# Substitutions in a minibinder against a Photobacterium profundum protein

The target was the SMP-30/Gluconolactonase/LRE-like region domain-containing protein of Photobacterium profundum.

Target sequence: MLFSQKKTQIISANFDAGSISILDRKTGALVKESTIGRDIRRIALTNDGKLLLATDYLNDQVVLLDAKTLQTKQVTAVPSRPFGVVFDALNQQFYVTSFERDKLLVINRQGEITQTLETASTPRGLALTDDGRLLVTHSLSGQVSIYDVTKKPA

Starting binder: QPPRPILEFRLSDEVRDRLLAAVQLLRSGKASDAERRDIFRFLSKFASEIRASMSNPNAADVAPPFLEESSDGLDVEILQVIAAVLDRRPRH

Predicted starting complex, target first:
């Protein structure tokens, strides 16, 4: 279960249910829930709190949502088995790992893939530092790769 | 033109287990003052080693053993700890 933080609310992905829940932070009470796919592994919230991107692992897609209503705005097919997602507030874009195809995908706020990067085998987990260092785990090798994303590719 | 990683490394089982134990103890809310100090000392040293490796972009690996496949979320929690310690600047 993954949390994306808001002031008064927690947003959770429910893997097997293919749903996203919004919970009251104080009480834990369910505020809203939406079934958006088949197997939601991770979610990322934009820094303005308006958009969510969810990785739908078994459907080979990412789902862009309005963060308040949980209404689907865009569904984008991705190659393949997307797992991790983080939002880069500096460059206003998402990063998604493609576990099965050994790629790191760059996705804009409209849910479109703008760049595809080759990675070492089996990229899965993602984390991003505030100063623009992107960390990737690789499940089979146990390797951690660190990228500097403060500079755009040539 | 894909960017290339500035650093690649593998965590030893010892470092991985210490990171996970630190996360679990801190999240429990029951860590003693001595335990918290030990965790911060370990994390500070670990962060310094990673930062030094980034300052030498051709110095690639720290050491190999593998992060073998673990539960679905463990690698992400380890990455989140690493990212957090890299962000922290406990200057003084």
């Amino acid at each position: 279960m993954l949390f994306s933080q808001k002031k008064t609310q927690i947003i959770s992905a429910n893997f097997d249910a293919g749903s996203i829940s919004i919970l009251d932070r104080k009480t834990g009470a369910l505020v809203k829930e939406s079934t958006i796919g088949r197997d939601i592994r991770r979610i990322a919230l934009t820094n303005d709190g308006k958009l969510l991107l969810a990785t739908d692992y078994l459907n080979d897609q990412v789902v862009l949502l309005d963060a308040k209503t949980l209404q689907t705005k865009q569904v984008t097919a991705v190659p393949s088995r997307p797992f991790g997602v983080v939002f880069d507030a500096l460059n206003q874009q998402f990063y998604v790992t493609s576990f099965e195809r050994d790629k790191l995908l760059v996705i804009n706020r409209q849910g479109e893939i703008t760049q595809t990067l080759e990675t070492a085998s089996t990229p899965r987990g993602l984390a991003l530092t505030d100063d623009g260092r992107l960390l990737v785990t690789h499940s089979l090798s146990g390797q951690v790769s660190i990228y500097d994303v403060t500079k755009k590719p040539a | 033109q894909p960017p290339r990683p500035i650093l690649e490394f593998r965590l030893s089982d010892e470092v991985r287990d210490r990171l996970l134990a630190a996360v679990q103890l801190l999240r429990s809310g029951k860590a003693s003052d001595a335990e918290r100090r030990d965790i911060f000392r370990f994390l500070s040293k670990f962060a310094s080693e990673i930062r030094a490796s980034m300052s030498n972009p051709n110095a690639a690996d720290v050491a190999p053993p593998f992060l073998e496949e673990s539960s679905d979320g463990l690698d992400v929690e380890i990455l989140q700890v690493i990212a957090a310690v890299l962000d922290r600047r406990p200057r003084h």

All structures and binding effects were computed, not measured.

1. The first mutant combined S71D and L79A. Binder loop residue S71 had a backbone hydrogen bond to target R124, and L79, in helix 4, lay against target G125–A127 and L135–T137. Together the substitutions improved the predicted affinity, and this mutant became the working design. D71 only grazed R124, while A79 still met G125, L126 and T137. Binder V76 reached target F83, suggesting that the smaller alanine let the helix settle differently.

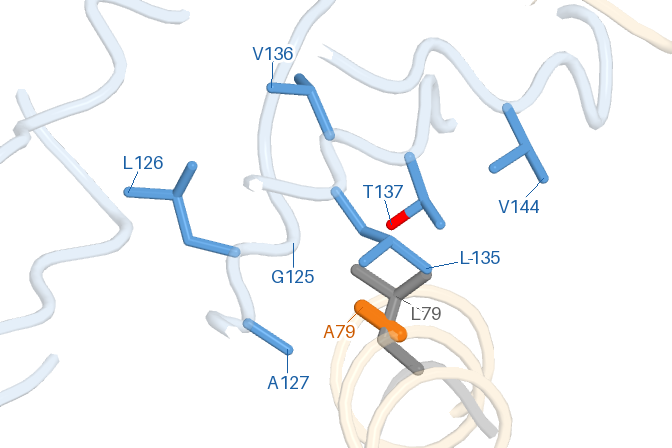
L79A beside target G125–A127 and L135–T137, with the old side chain gray, the new one orange and target residues blue. The close-ups each come from a single predicted structure, whose polar contacts are dashed; the text follows the consensus of the predictions, so the two can differ.

2. F9L was paired with E68D. Binder F9, in strand 1, shared backbone hydrogen bonding and side-chain contact with target V144; loop residue E68 had no stable partner. Predicted association deteriorated sharply, and both substitutions were dropped. No reliable pose emerged, so a need for the aromatic ring remained conjecture.

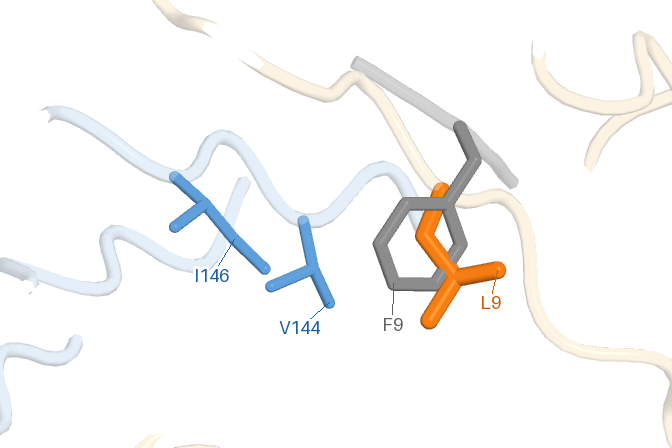
F9L near target V144 and I146.

3. Q1S accompanied P5L. The binder's terminal Q1 made no lasting contact, and P5, in strand 1, rested on target S145 and Y147. Next to the working design, this mutant was predicted to bind far better, and replaced it. S1 brushed target Q115, L5 kept proline's partners, and binder P3 gained target Y95, V106 and Y147. Removing proline may have relaxed the strand, although neither substitution was tested alone.

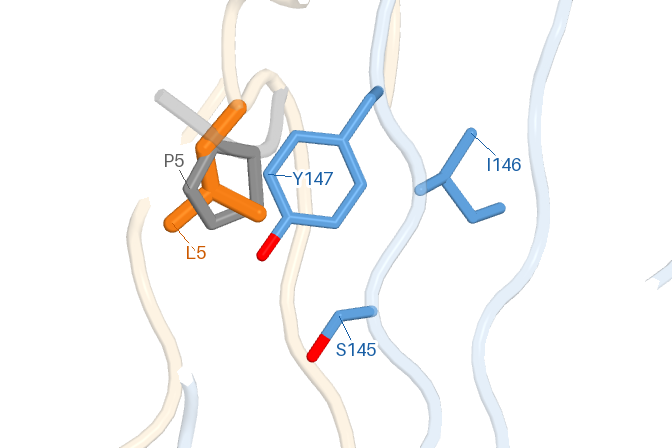
P5L beside target S145, I146 and Y147.

4. E68V was combined with D75S. Binder E68 grazed target L140, while D75, in helix 4, formed a salt bridge with target R124, contacted H138 and S139, and made a backbone hydrogen bond to T137. Set against the working design, the mutant showed inferior computed binding and was discarded. V68 packed against L140, but S75 retained only the T137 bond. Losing the charge pair probably outweighed the added nonpolar contact.

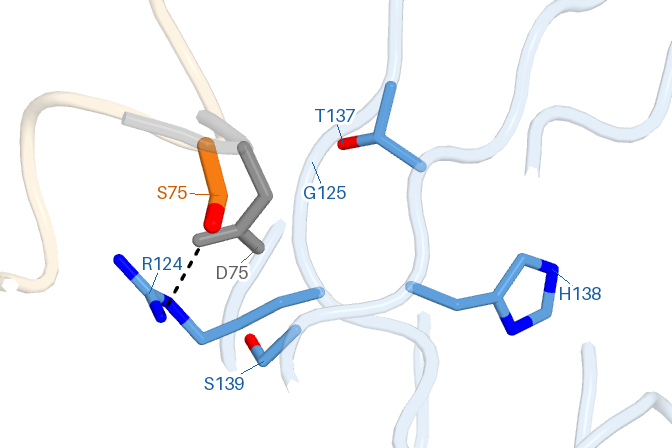
D75S near target R124, T137, H138 and S139.

5. M54F came with D75K. Binder M54, in helix 2, touched target R133 and I146, and D75 paired with target R124. These substitutions severely compromised the predicted affinity and were not kept. The pose shifted, leaving neither new residue a steady contact. Lysine may have been repelled by R124, and the rigid phenylalanine may have fitted poorly.

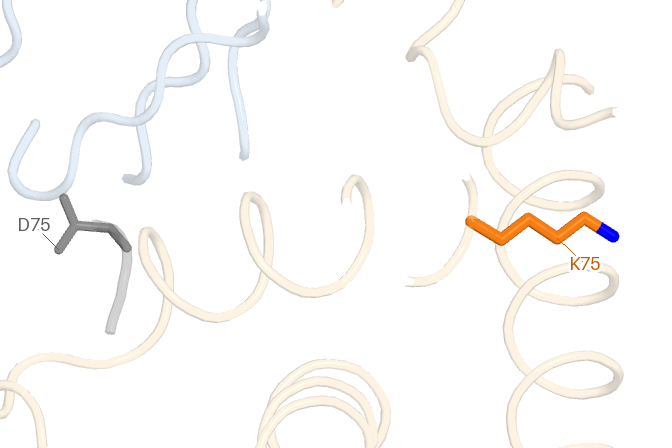
D75K, with the old binder superimposed on the new pose and no target residue near enough to draw.

6. I6H and R10E both altered strand 1. Binder I6 contacted target R133 and I146–D148, and R10 hydrogen-bonded to the backbone of target S141. Modelled association weakened greatly, so the working design stood. H6 kept only its backbone bond to I146, and E10 merely skimmed S141–Q143. Histidine probably packed less well than an aliphatic side chain, and glutamate could not replace arginine as a hydrogen-bond donor.

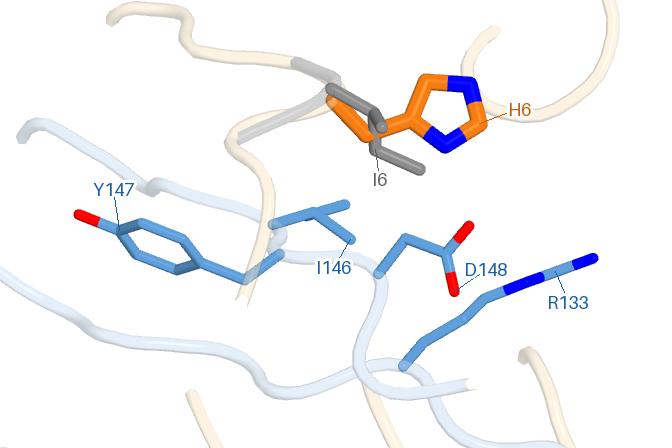
I6H beside target R133, I146, Y147 and D148.

7. F66A and D71S changed the binder loop, where F66 lightly touched target L140 and D71 by then formed a salt bridge with target R124. The mutant was predicted to bind about as well as the working design, which was retained. A66 grazed target S141, and S71 had no steady partner. Both the ring and this salt bridge therefore appeared dispensable.

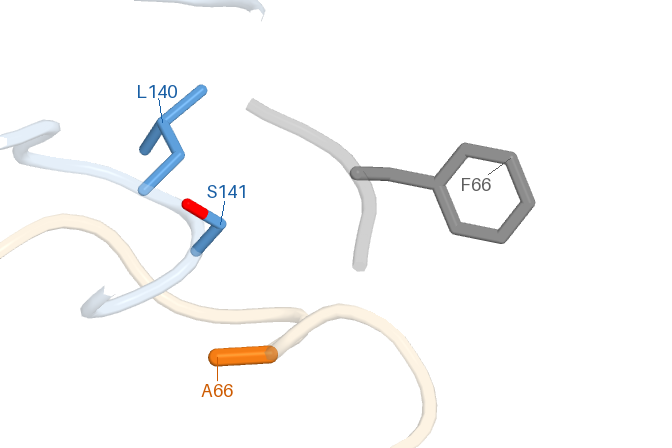
F66A near target L140 and S141, with the old binder superimposed on the new pose.

8. L7F was joined by L67P. Binder L7, in strand 1, met target I146 through backbone hydrogen bonding and packing; loop residue L67 skimmed target L140. Computed binding proved inferior to that of the working design, and the pair was rejected. Both positions kept their contacts, leaving the decline unexplained.

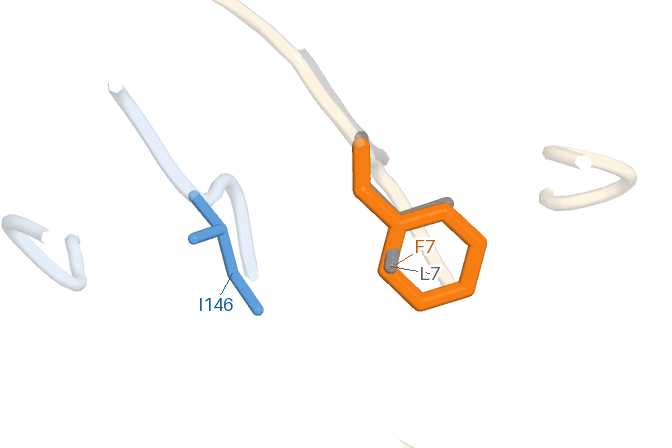
L7F beside target I146.

9. L7Y was tested with E69I. Binder L7 lay on target I146, and loop residue E69 brushed target L140. The predicted affinity was heavily compromised, and neither substitution was adopted. Y7 held I146 and I69 packed against target S141 and G142, but the R10–S141 bond and D71–R124 salt bridge between binder and target disappeared. The new loop contact may have displaced these polar interactions.

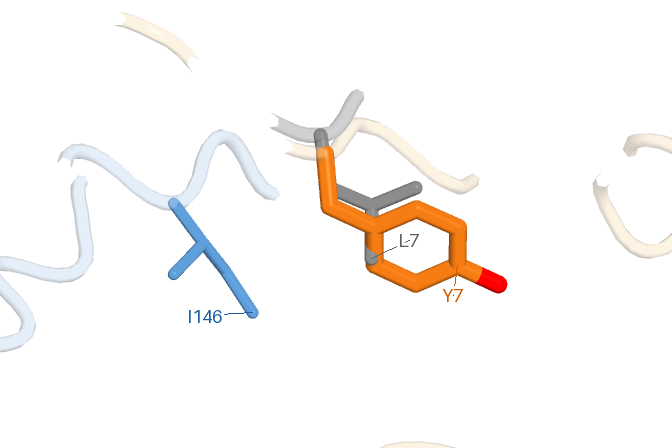
L7Y beside target I146.

10. L7N accompanied A79F. Binder L7 packed against target I146, and A79 against target G125, L126 and T137. Association seemed to deteriorate steeply in the model, and the mutant was abandoned. N7 kept only backbone bonding, and F79 only T137. The pose shifted and binder D75 lost its T137 bond, suggesting that the ring crowded the helix away.

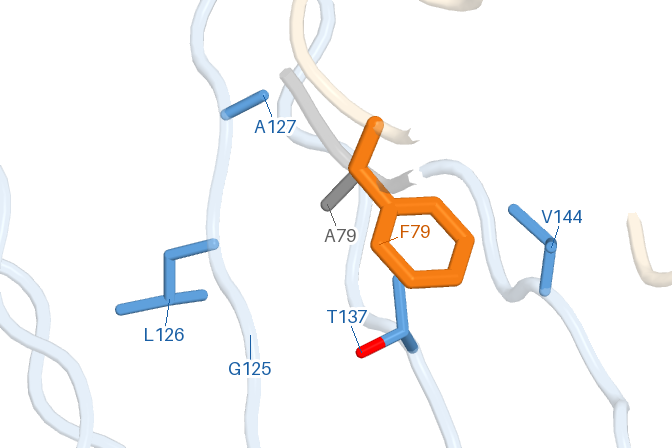
A79F near target G125–A127, T137 and V144.

11. L11I was combined with P65V. Binder L11, in strand 1, bonded backbone to backbone with target G142, and loop residue P65 grazed target S141. This mutant was predicted to bind worse than the working design and was set aside. I11 only brushed G142, V65 lost contact, and binder R10 released S141. Isoleucine's branching near the backbone may have disturbed the strand pairing.

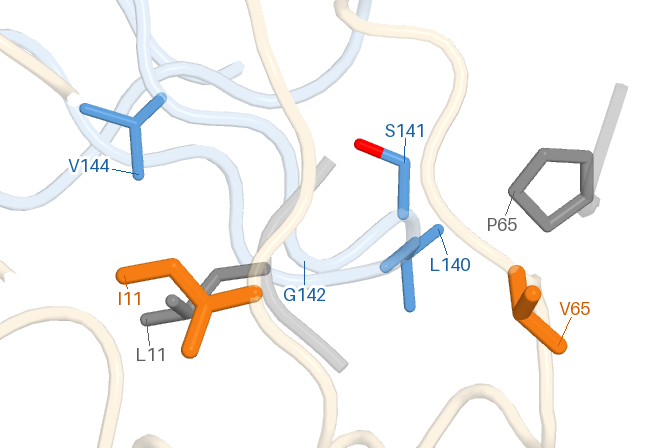
L11I and P65V near target L140–G142 and V144.

12. D71E came with A83F. Binder D71 paired with target R124, and A83, in helix 4, lightly touched target A127–T129 and L135. Compared with the working design, modelled binding was far inferior, and both substitutions were discarded. The pose moved, neither new residue held a contact, and binder D75 lost R124. Because the D71 salt bridge had seemed dispensable, crowding by phenylalanine was the likelier cause.

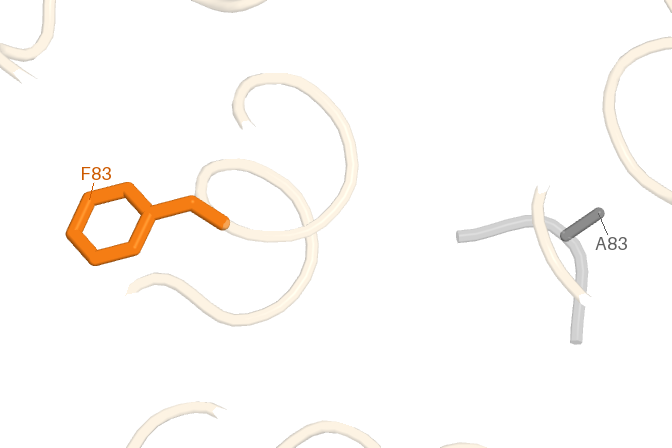
A83F, with the old binder superimposed on the new pose and no target residue within drawing range.

13. P3L was paired with A79H. Binder P3, preceding strand 1, contacted target Y95, V106, L117, Y147 and V149; A79 faced target G125, L126 and T137. The pair greatly reduced the predicted affinity and was not retained. L3 met target Y95, L104 and V149, and H79 hydrogen-bonded to the L126 backbone, but the pose shifted and both salt bridges to target R124 broke. Bulk at position 79 again seemed unfavorable.

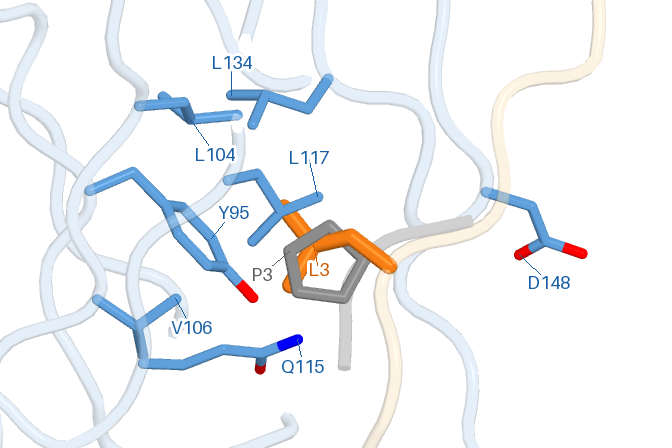
P3L among target Y95, L104, V106 and L117.

14. R4A and L7M changed strand 1. Binder R4 formed a salt bridge and backbone bond with target D148, close to the like-charged K152, and L7 rested on target I146. Predicted association deteriorated, leaving the working design unchanged. M7 preserved leucine's contacts, whereas A4 kept only the backbone bond. The salt bridge was probably worth more than any relief from repulsion.

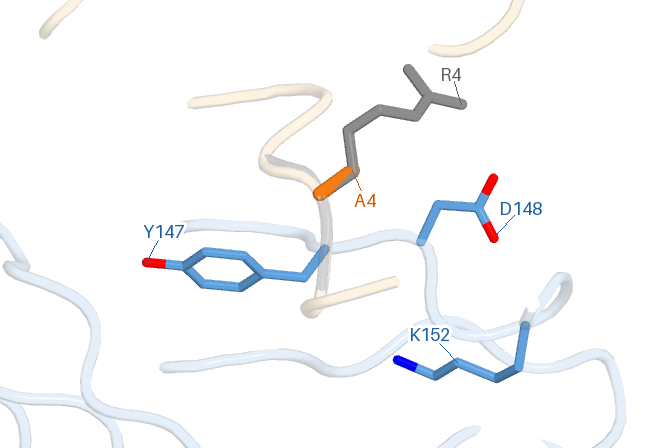
R4A near target Y147, D148 and K152.

15. I6L was combined with E69R. Binder I6 contacted target R133 and I146–D148, and E69 grazed target L140. The mutant was predicted to bind better than the working design and succeeded it. L6 kept its backbone bond to I146 but packed only against R133, Y147 and D148. R69 skimmed target S139–G142, and binder D71 gained L140. The loop may have seated better, though the contacts did not clearly explain the gain.

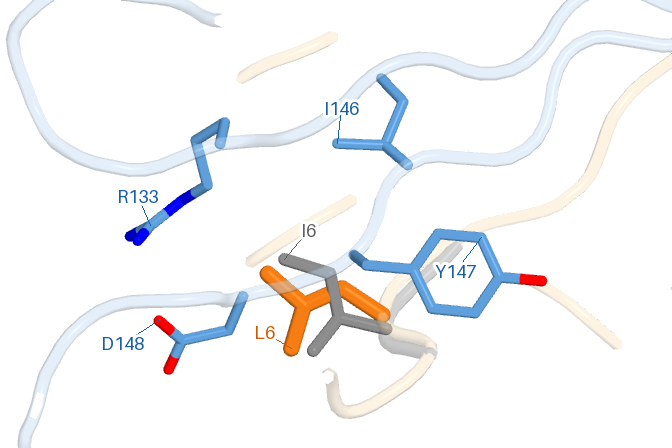
I6L beside target R133, I146, Y147 and D148.

The best design carried Q1S, P5L, I6L, E69R, S71D and L79A, and was predicted to bind far better than the starting binder.

Final binder: SPPRLLLEFRLSDEVRDRLLAAVQLLRSGKASDAERRDIFRFLSKFASEIRASMSNPNAADVAPPFLERSDDGLDVEIAQVIAAVLDRRPRH

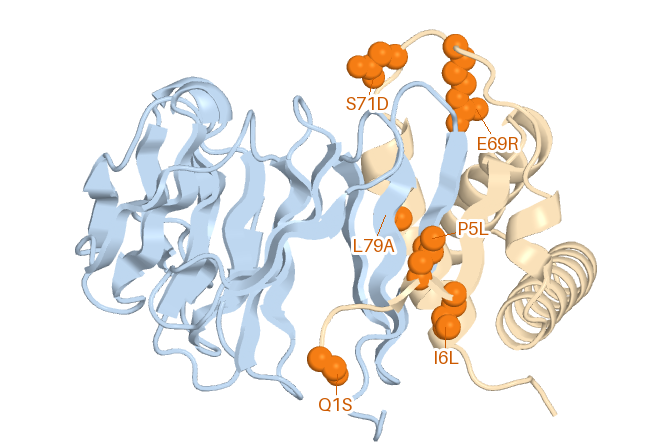
The final complex, with the target pale blue, the binder pale orange and side chains differing from the start as orange spheres.

Because substitutions came in pairs, individual preferences remained inferences. The predictions favored a binder strand paired with target G142–D148, with proline at binder position 3, arginines at 4 and 10, leucines at 5, 6, 7 and 11, and phenylalanine at 9. On helix 4, they favored aspartate at 75 against target R124 and small side chains at 79 and 83, with M54 supporting from helix 2. Binder loop positions 66 and 71 appeared tolerant. The changes to avoid were bulky rings at 79 or 83, loss or reversal of charge at 75, and polar replacements at 6 or 7.